Haloacid dehalogenase from Paenibacillus poses a mixed chemical problem: the site combines nonpolar patches on helices with charged and polar side chains, which are costly to bury without partners. The candidate is an 85-residue minibinder that meets it with strands and loops. All structures and binding changes here are computed, with none measured.

Target sequence: MIKYQFVLDVAGVIVTNLLPTYWVEMSALAGVSYEFLHNQFKHEIRELLWTGKISEEAFWEWIIRQCPSLEIHEAQSMLYKHLRTLPAFDDIPCWSEVADIHLLSNHRREWLDPLLEPIRPYIKSITISSSVGLCKPDPEVYTIVNAKLNPVLQVMYIDDQNKNMEPAKELSWNTLIADTEGRWIEKVKRMLYSN

Starting binder: MVKIRIHEVEGFSARDIVRDPEIRLALIRSLLPDYEVESARLIDEEDRYLVLEGTVIDEEGRRRDIVAVVEMSGDEVREAVVVFK

Predicted starting complex, target first:
């Protein structure tokens, strides 16, 4: 019998996303300033990328304009080396036997889909910022997810960033920080499997 | 690209690294014990990550520019990646 439903963040919880190491390595490879490249991304591109207002192709074209010594495949290869699963990814199938699992991510569908494929059958819904045009912590994206949930089950929202918790609390979702040391995984296991 | 990955360095808090230039130098010294550290400047701070730029001197006296990405967990460096320019 399903007694719980989870809404899980994706990046920093079950897979990775663009990390500062990507930008440092890209800038070193291209011979450009990290500060310039990463600041340009943060101020001009990041919101557009995560809300889907630019295509993936437009993002790569922007990268090459900033890093003209690189070819697109080099930049893409570097990204794919940084995208990987995290330990909790392997627990998703077992957790799905006793909980409905929903994902909410500030991410790109094109980058997540290959990583998520092995666990896709265990996921009830996936809400990705670039597909719906809204990012956490905008309350509206949480409302979109909430409409997909079973209204009689308690919700546990799990995210590695405190700023994302307030809109979840406004919907009366329980919240849990996904700490880098993994103590949150033990808490989930106690909740699901203890008497 | 030449890079070094270091894990689980104790004794450094993000607050101290952000506030204290001597702590930044000590951090780079700890990450690169075979180098003399000439400079260490904080150039970005994002979530649990700190990014430092610096110059180190190898055992042949040659200067190398570096960028270090430092992932913090409490009072510990969980992982650092040092990229040599």
């Amino acid at each position: 019998m399903i007694k719980y439903q989870f809404v899980l963040d994706v990046a920093g919880v079950i897979v990775t996303n663009l990390l500062p190491t990507y930008w440092v390595e890209m800038s070193a490879l291209a011979g450009v300033s990290y500060e310039f490249l990463h600041n340009q991304f943060k101020h001009e591109i990041r919101e557009l990328l995560w809300t889907g207002k630019i295509s993936e192709e437009a993002f790569w074209e922007w990268i090459i304009r900033q890093c003209p010594s690189l070819e697109i495949h080099e930049a893409q290869s570097m990204l794919y080396k940084h995208l990987r699963t995290l330990p909790a990814f392997d627990d998703i199938p077992c957790w799905s036997e006793v909980a409905d699992i929903h994902l909410l991510s500030n991410h790109r569908r094109e980058w997540l889909d290959p990583l998520l494929e092995p666990i896709r059958p265990y996921i009830k819904s996936i809400t990705i910022s670039s597909s719906v045009g809204l990012c956490k912590p905008d309350p509206e994206v949480y409302t979109i997810v909430n409409a997909k949930l079973n209204p009689v089950l308690q919700v546990m929202y799990i995210d590695d960033q405190n700023k994302n918790m307030e809109p979840a609390k406004e919907l009366s979702w329980n919240t849990l920080i996904a700490d880098t040391e993994g103590r949150w995984i033990e808490k989930v296991k106690r909740m699901l499997y203890s008497n | 690209m030449v890079k070094i990955r270091i894990h689980e360095v104790e004794g450094f808090s993000a607050r101290d690294i952000v506030r204290d230039p001597e702590i930044r130098l000590a951090l780079i010294r700890s990450l690169l014990p075979d180098y003399e550290v000439e400079s260490a400047r904080l150039i970005d701070e994002e979530d649990r990550y700190l990014v430092l730029e610096g110059t180190v001197i190898d055992e042949e006296g040659r200067r190398r520019d570096i960028v270090a990405v430092v992932e913090m967990s409490g009072d510990e460096v969980r992982e650092a990646v040092v990229v040599f320019k």

Step 1. Binder Val83, on strand 5, rests against the target's Val24. Can I swap valine 83 to alanine without losing binding?

Result: No, predicted binding drops sharply. Alanine hardly reaches Val24, and two salt bridges elsewhere disappear. Removing two methyl groups probably leaves this nonpolar spot poorly covered.

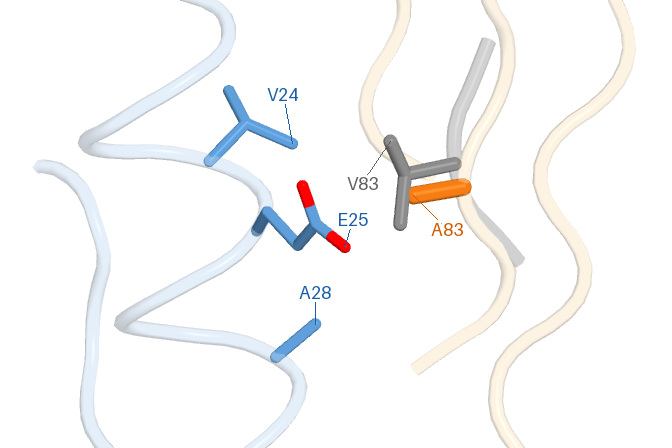
Valine 83 to alanine near Val24, Glu25 and Ala28, with the old side chain gray, the new one orange and target residues blue. In every panel, a dashed line is a polar contact in that particular model; the description keeps to bonds found in a majority of the models.

Step 2. Binder Tyr49 lies against the target's Leu19 and Pro20, while Asp47 grazes target Gln161 and Glu71 grazes target Thr180. What is the impact of aspartate 47 to asparagine, tyrosine 49 to histidine and glutamate 71 to leucine?

Result: Predicted binding weakens. Asn47 makes only glancing contacts, Leu71 settles against Thr180, and His49 keeps Pro20 but loses Leu19. The smaller, more polar ring may cover that patch less well, though the swaps cannot be separated.

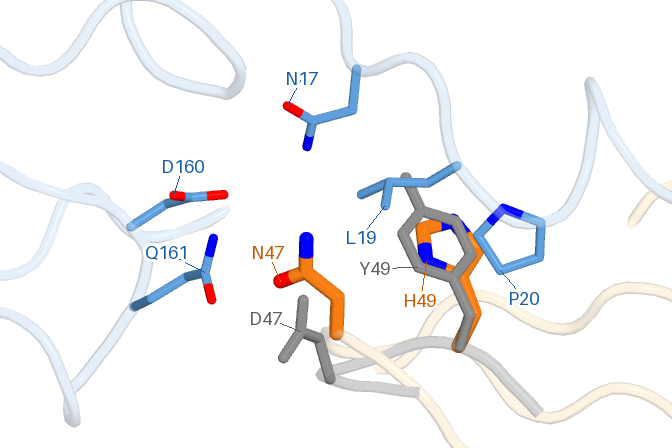
Tyrosine 49 to histidine and aspartate 47 to asparagine, near target Leu19, Pro20, Asp160 and Gln161.

Step 3. Binder Val69, on strand 4, touches the target's Pro20, Thr21 and Val24. Is valine 69 to isoleucine better, worse or a tie?

Result: Worse, in the prediction. Isoleucine keeps all three partners, but binder Tyr49 loses target Leu19 and binder Val81 loses Thr21. The extra carbon may displace these particular neighbors.

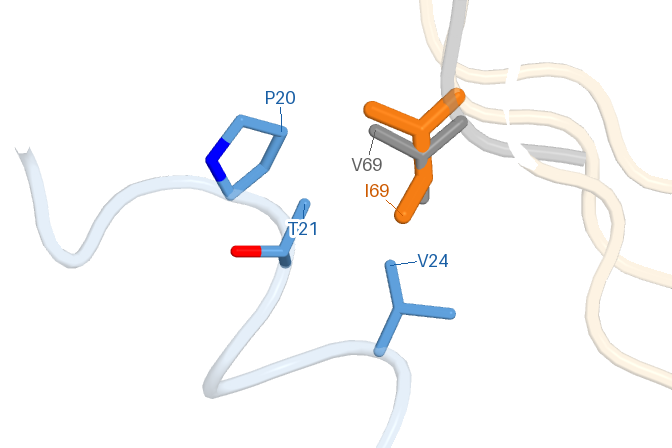
Valine 69 to isoleucine beside target Pro20, Thr21 and Val24.

Step 4. Binder Asp44, on strand 2, hydrogen bonds to the target's Tyr34 and His38 and pairs with its Lys42. Binder Asp47 and Arg78 only skim the target. Can I safely make aspartate 44 to glutamate, aspartate 47 to tyrosine and arginine 78 to glutamate?

Result: No, predicted binding falls steeply, and no reliable bound arrangement emerges. A longer acid at 44 might misalign the hydrogen bonds, but either other swap could be responsible.

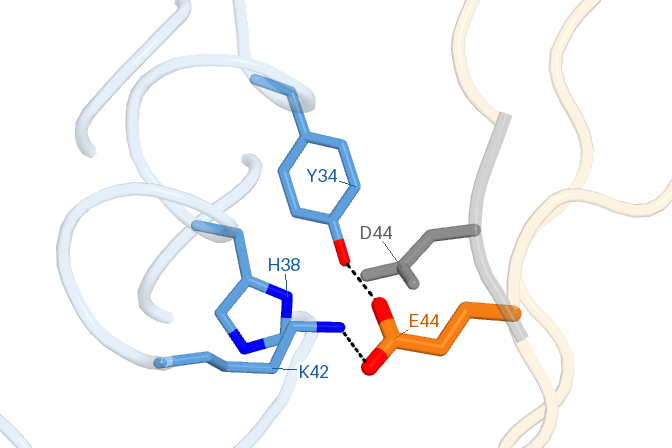
Aspartate 44 to glutamate with target Tyr34, His38 and Lys42.

Step 5. Binder Glu8 and Glu60, in loops, and Met72, on strand 4, have no lasting target contact. How do glutamate 8 to proline, glutamate 60 to glycine and methionine 72 to lysine affect binding?

Result: Computed binding decreases greatly. The new residues also stay clear of the target, yet binder Lys3 loses its salt bridge to target Glu25. Direct contacts do not explain this; the binder's own shape may change.

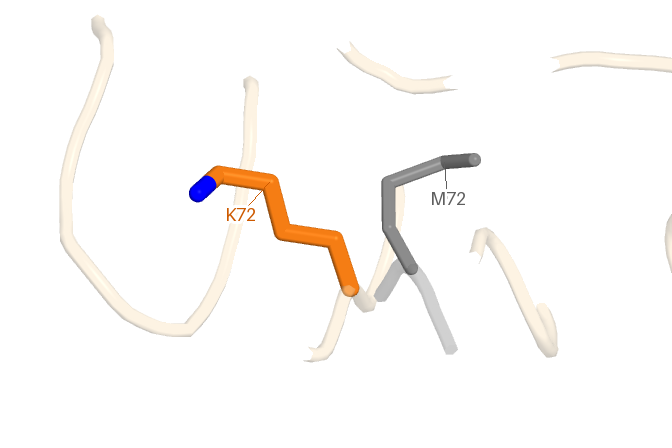
Methionine 72 to lysine, with the old binder overlaid on the new pose and no target residue near enough to draw.

Step 6. Binder Met1 leans on the target's Glu25, Val51 on its Tyr34, and Val67 on its Val24. Which tag fits methionine 1 to glutamate, valine 51 to alanine and valine 67 to isoleucine: better, worse or tie?

Result: Worse, by a wide predicted margin. Glu1 leaves Glu25, Ala51 still meets Tyr34, and Ile67 reaches both Val24 and Tyr34. Repulsion between the glutamates and thinner packing at 51 are plausible causes.

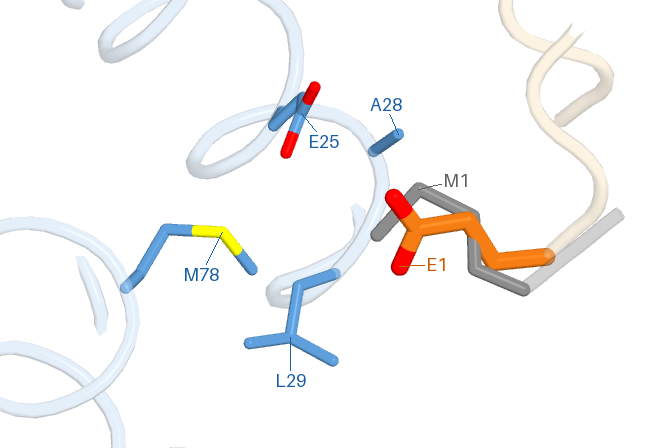
Methionine 1 to glutamate near target Glu25, Ala28 and Leu29.

Step 7. Three binder residues form salt bridges: Lys3 with target Glu25, Glu46 with target Lys42 and Arg46, and Arg48 with target Asp160. Can I make lysine 3 to serine, glutamate 46 to lysine and arginine 48 to histidine and keep binding?

Result: No, a large drop is expected. Ser3 hydrogen bonds to Glu25, His48 bonds to the Asp160 backbone, and Lys46 finds no stable partner. Placing a positive charge near two others may hurt, although no swap is isolated.

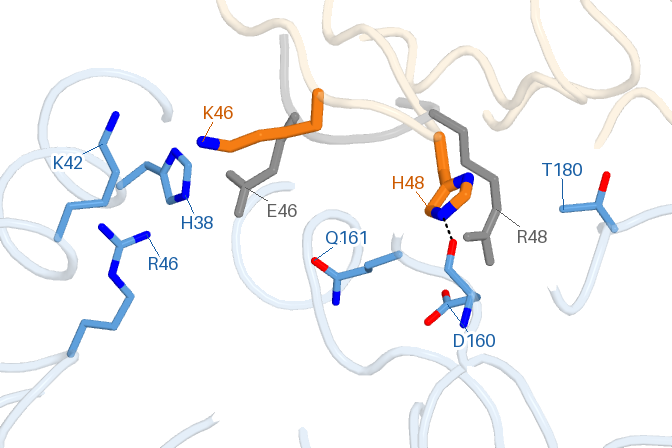
Arginine 48 to histidine and glutamate 46 to lysine, with target Lys42, Arg46, Asp160 and Thr180.

Step 8. Binder Lys3 pairs with target Glu25, while Val51 and Val69 face the target's Tyr34 and its Pro20 region, respectively. What follows from lysine 3 to histidine, valine 51 to phenylalanine and valine 69 to phenylalanine?

Result: Modelled binding is much weaker, with no trustworthy pose. Two aromatic rings may be too bulky for spaces that valines occupy, and histidine is a poor substitute for lysine's charge.

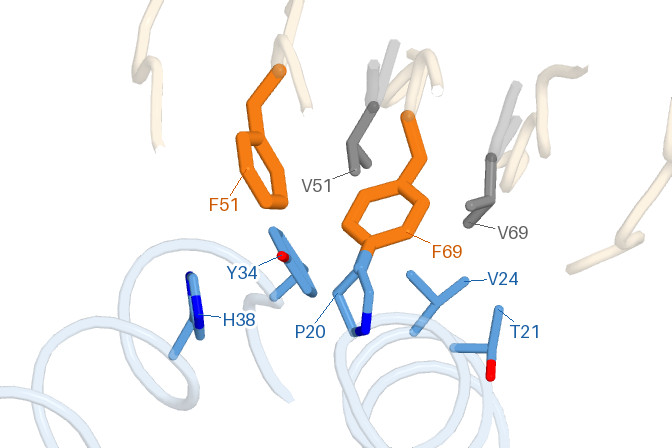
Valines 69 and 51 to phenylalanine near target Pro20, Thr21, Val24 and Tyr34.

Step 9. Binder Lys3 and Arg41 pair with the target's Glu25 and Glu35, and binder Glu46 with its Lys42 and Arg46. Are lysine 3 to proline, arginine 41 to histidine and glutamate 46 to arginine together better, worse or a tie?

Result: Far worse, as predicted binding goes, and the complex cannot be placed confidently. All three charge pairings are probably disrupted, and proline may distort strand 1.

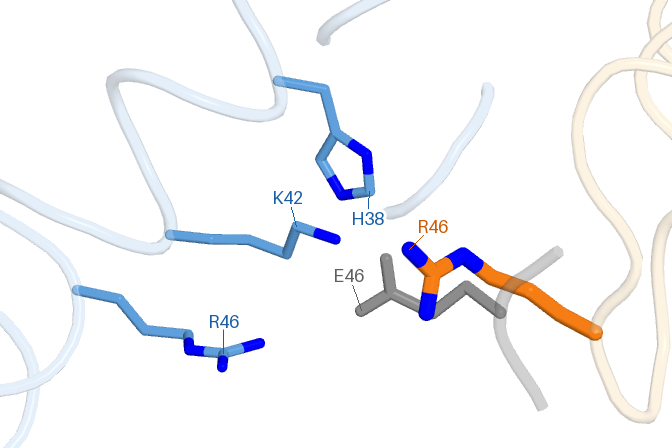
Glutamate 46 to arginine facing target His38, Lys42 and Arg46.

Step 10. Binder Met1 touches target Glu25, Ser13 has no regular partner, and Ile43, on strand 2, lies against target Tyr34 and Glu35. Can I make methionine 1 to serine, serine 13 to aspartate and isoleucine 43 to valine without a penalty?

Result: No, predicted binding drops. Ser1 only brushes target Ala28, Asp13 stays unengaged, and Val43 keeps both partners. Binder Tyr49 and Val81 lose contacts, suggesting a shift in seating.

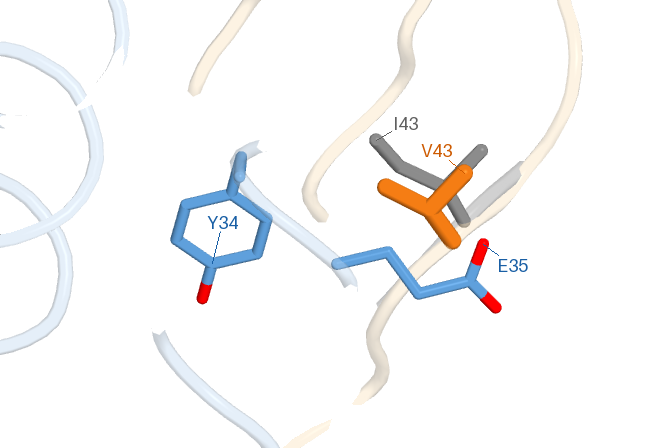
Isoleucine 43 to valine beside target Tyr34 and Glu35.

Step 11. The best design so far is still the starting binder, with Ile43 against target Tyr34 and Glu35. What does isoleucine 43 to valine do alone?

Result: Predicted binding decreases. Valine holds the same partners, but binder Tyr49 loses target Leu19 and binder Val69 loses target Thr21. The shorter side chain may reposition the sheet in a way these residues accommodate poorly.

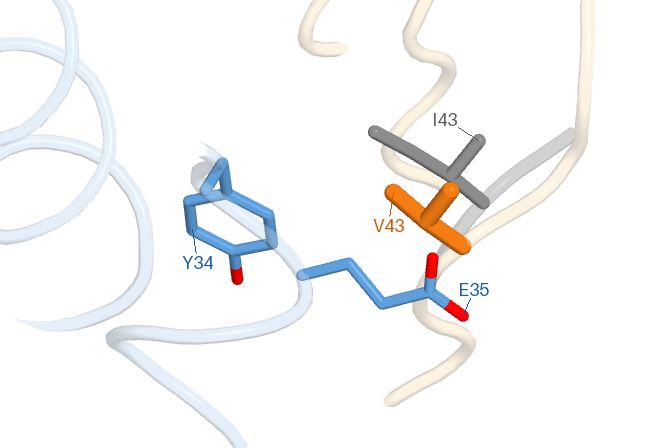
Isoleucine 43 to valine as a single swap, with target Tyr34 and Glu35.

Step 12. Binder Val51 meets target Tyr34, Val69 meets target Pro20, Thr21 and Val24, and Arg78 skims target Thr180. Better, worse or tie for valine 51 to tyrosine, valine 69 to methionine and arginine 78 to histidine?

Result: Much worse in the model, which finds no dependable pose. As in step 8, enlarging both 51 and 69 may overcrowd the interface.

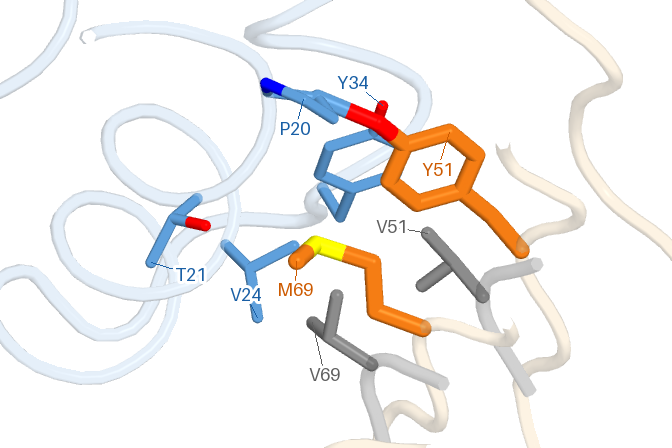
Valine 69 to methionine and valine 51 to tyrosine, near target Pro20, Thr21, Val24 and Tyr34.

Step 13. Binder Ile43 contacts target Tyr34 and Glu35, while Tyr49 and Val69 share the target stretch from Leu19 to Val24. Can I combine isoleucine 43 to valine, tyrosine 49 to tryptophan and valine 69 to isoleucine without losing binding?

Result: Yes, binding is predicted to improve, and all three swaps carry forward. Each position keeps its partners, binder Val51 gains target Pro20, and binder Glu53 hydrogen bonds to target Ser33, although binder Glu46 loses its salt bridges. Val43 and Ile69 each hurt alone, and each cost Tyr49 its contact with Leu19. Tryptophan's larger ring retains that contact and may make the combination fit, but it is never tested by itself.

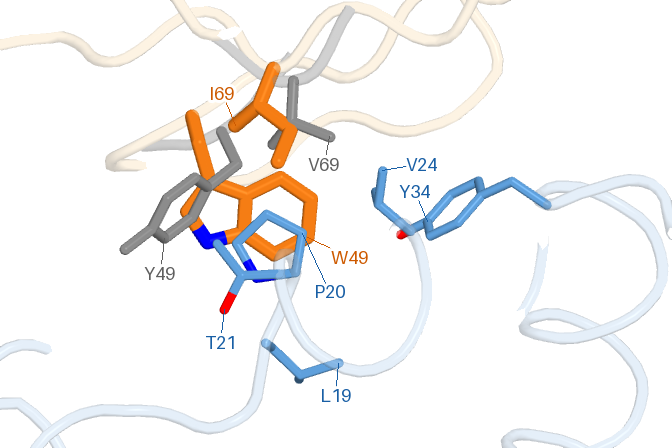
Valine 69 to isoleucine and tyrosine 49 to tryptophan, with target Leu19, Pro20, Thr21 and Val24.

Step 14. In the new best design so far, loop residue Arg48 forms a salt bridge with target Asp160 and rests on target Thr180. What is the impact of arginine 48 to histidine?

Result: Predicted binding increases, and the swap is kept. Histidine stays against Thr180 and hydrogen bonds to the Asp160 backbone. A compact ring may suit this spot better than a long, flexible chain. Step 7's loss therefore probably reflects its other swaps or its different background.

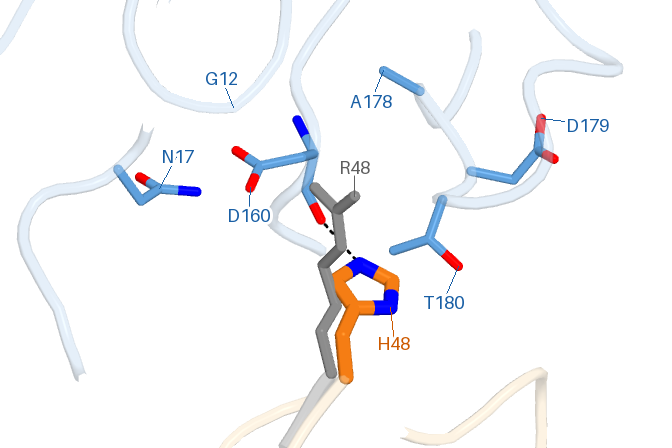
Arginine 48 to histidine near target Asp160, Ala178 and Thr180.

Step 15. Binder Met1 now lies against target Glu25 and Ala28. Is methionine 1 to leucine better, worse or a tie?

Result: A tie, with predicted binding about the same, so methionine stays. Leucine keeps both partners and adds target Leu29. Either nonpolar side chain seems adequate here.

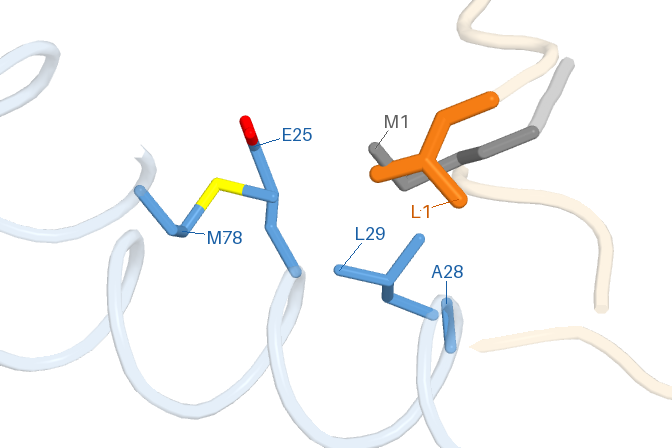
Methionine 1 to leucine beside target Glu25, Ala28 and Leu29.

The best design overall comes from step 14 and carries Val43, His48, Trp49 and Ile69. Its interface is modelled with confidence, and its predicted binding is far better than the starting binder's.

Final binder: MVKIRIHEVEGFSARDIVRDPEIRLALIRSLLPDYEVESARLVDEEDHWLVLEGTVIDEEGRRRDIVAIVEMSGDEVREAVVVFK

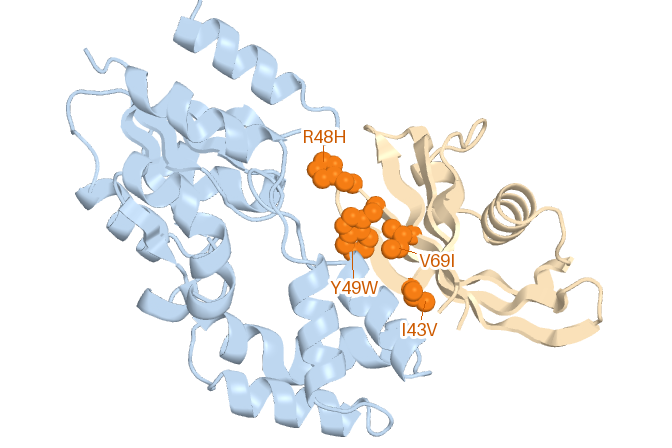
The final complex, with the target pale blue, the binder pale orange and side chains that differ from the start as orange spheres.

For this target, the predictions favor closely fitted nonpolar coverage of its Leu19, Pro20, Val24 and Tyr34. The binder supplies a large aromatic at 49 and branched aliphatic side chains at 43, 51, 67, 69 and 83, with Val43 and Ile69 favored only in combination with Trp49. Around these, the favored design has histidine at 48 for the target's Asp160 backbone, aspartate at 44 for its Tyr34 and His38, positive charges at 3 and 41 for its Glu25 and Glu35, and methionine or leucine at 1.

The predictions argue against shrinking 83 to alanine. Less certainly, since these swaps come in groups, they disfavor bulky residues at both 51 and 69, a positive charge at 46 and polar residues at 1. They also caution against assuming that positions without target contacts are free to change.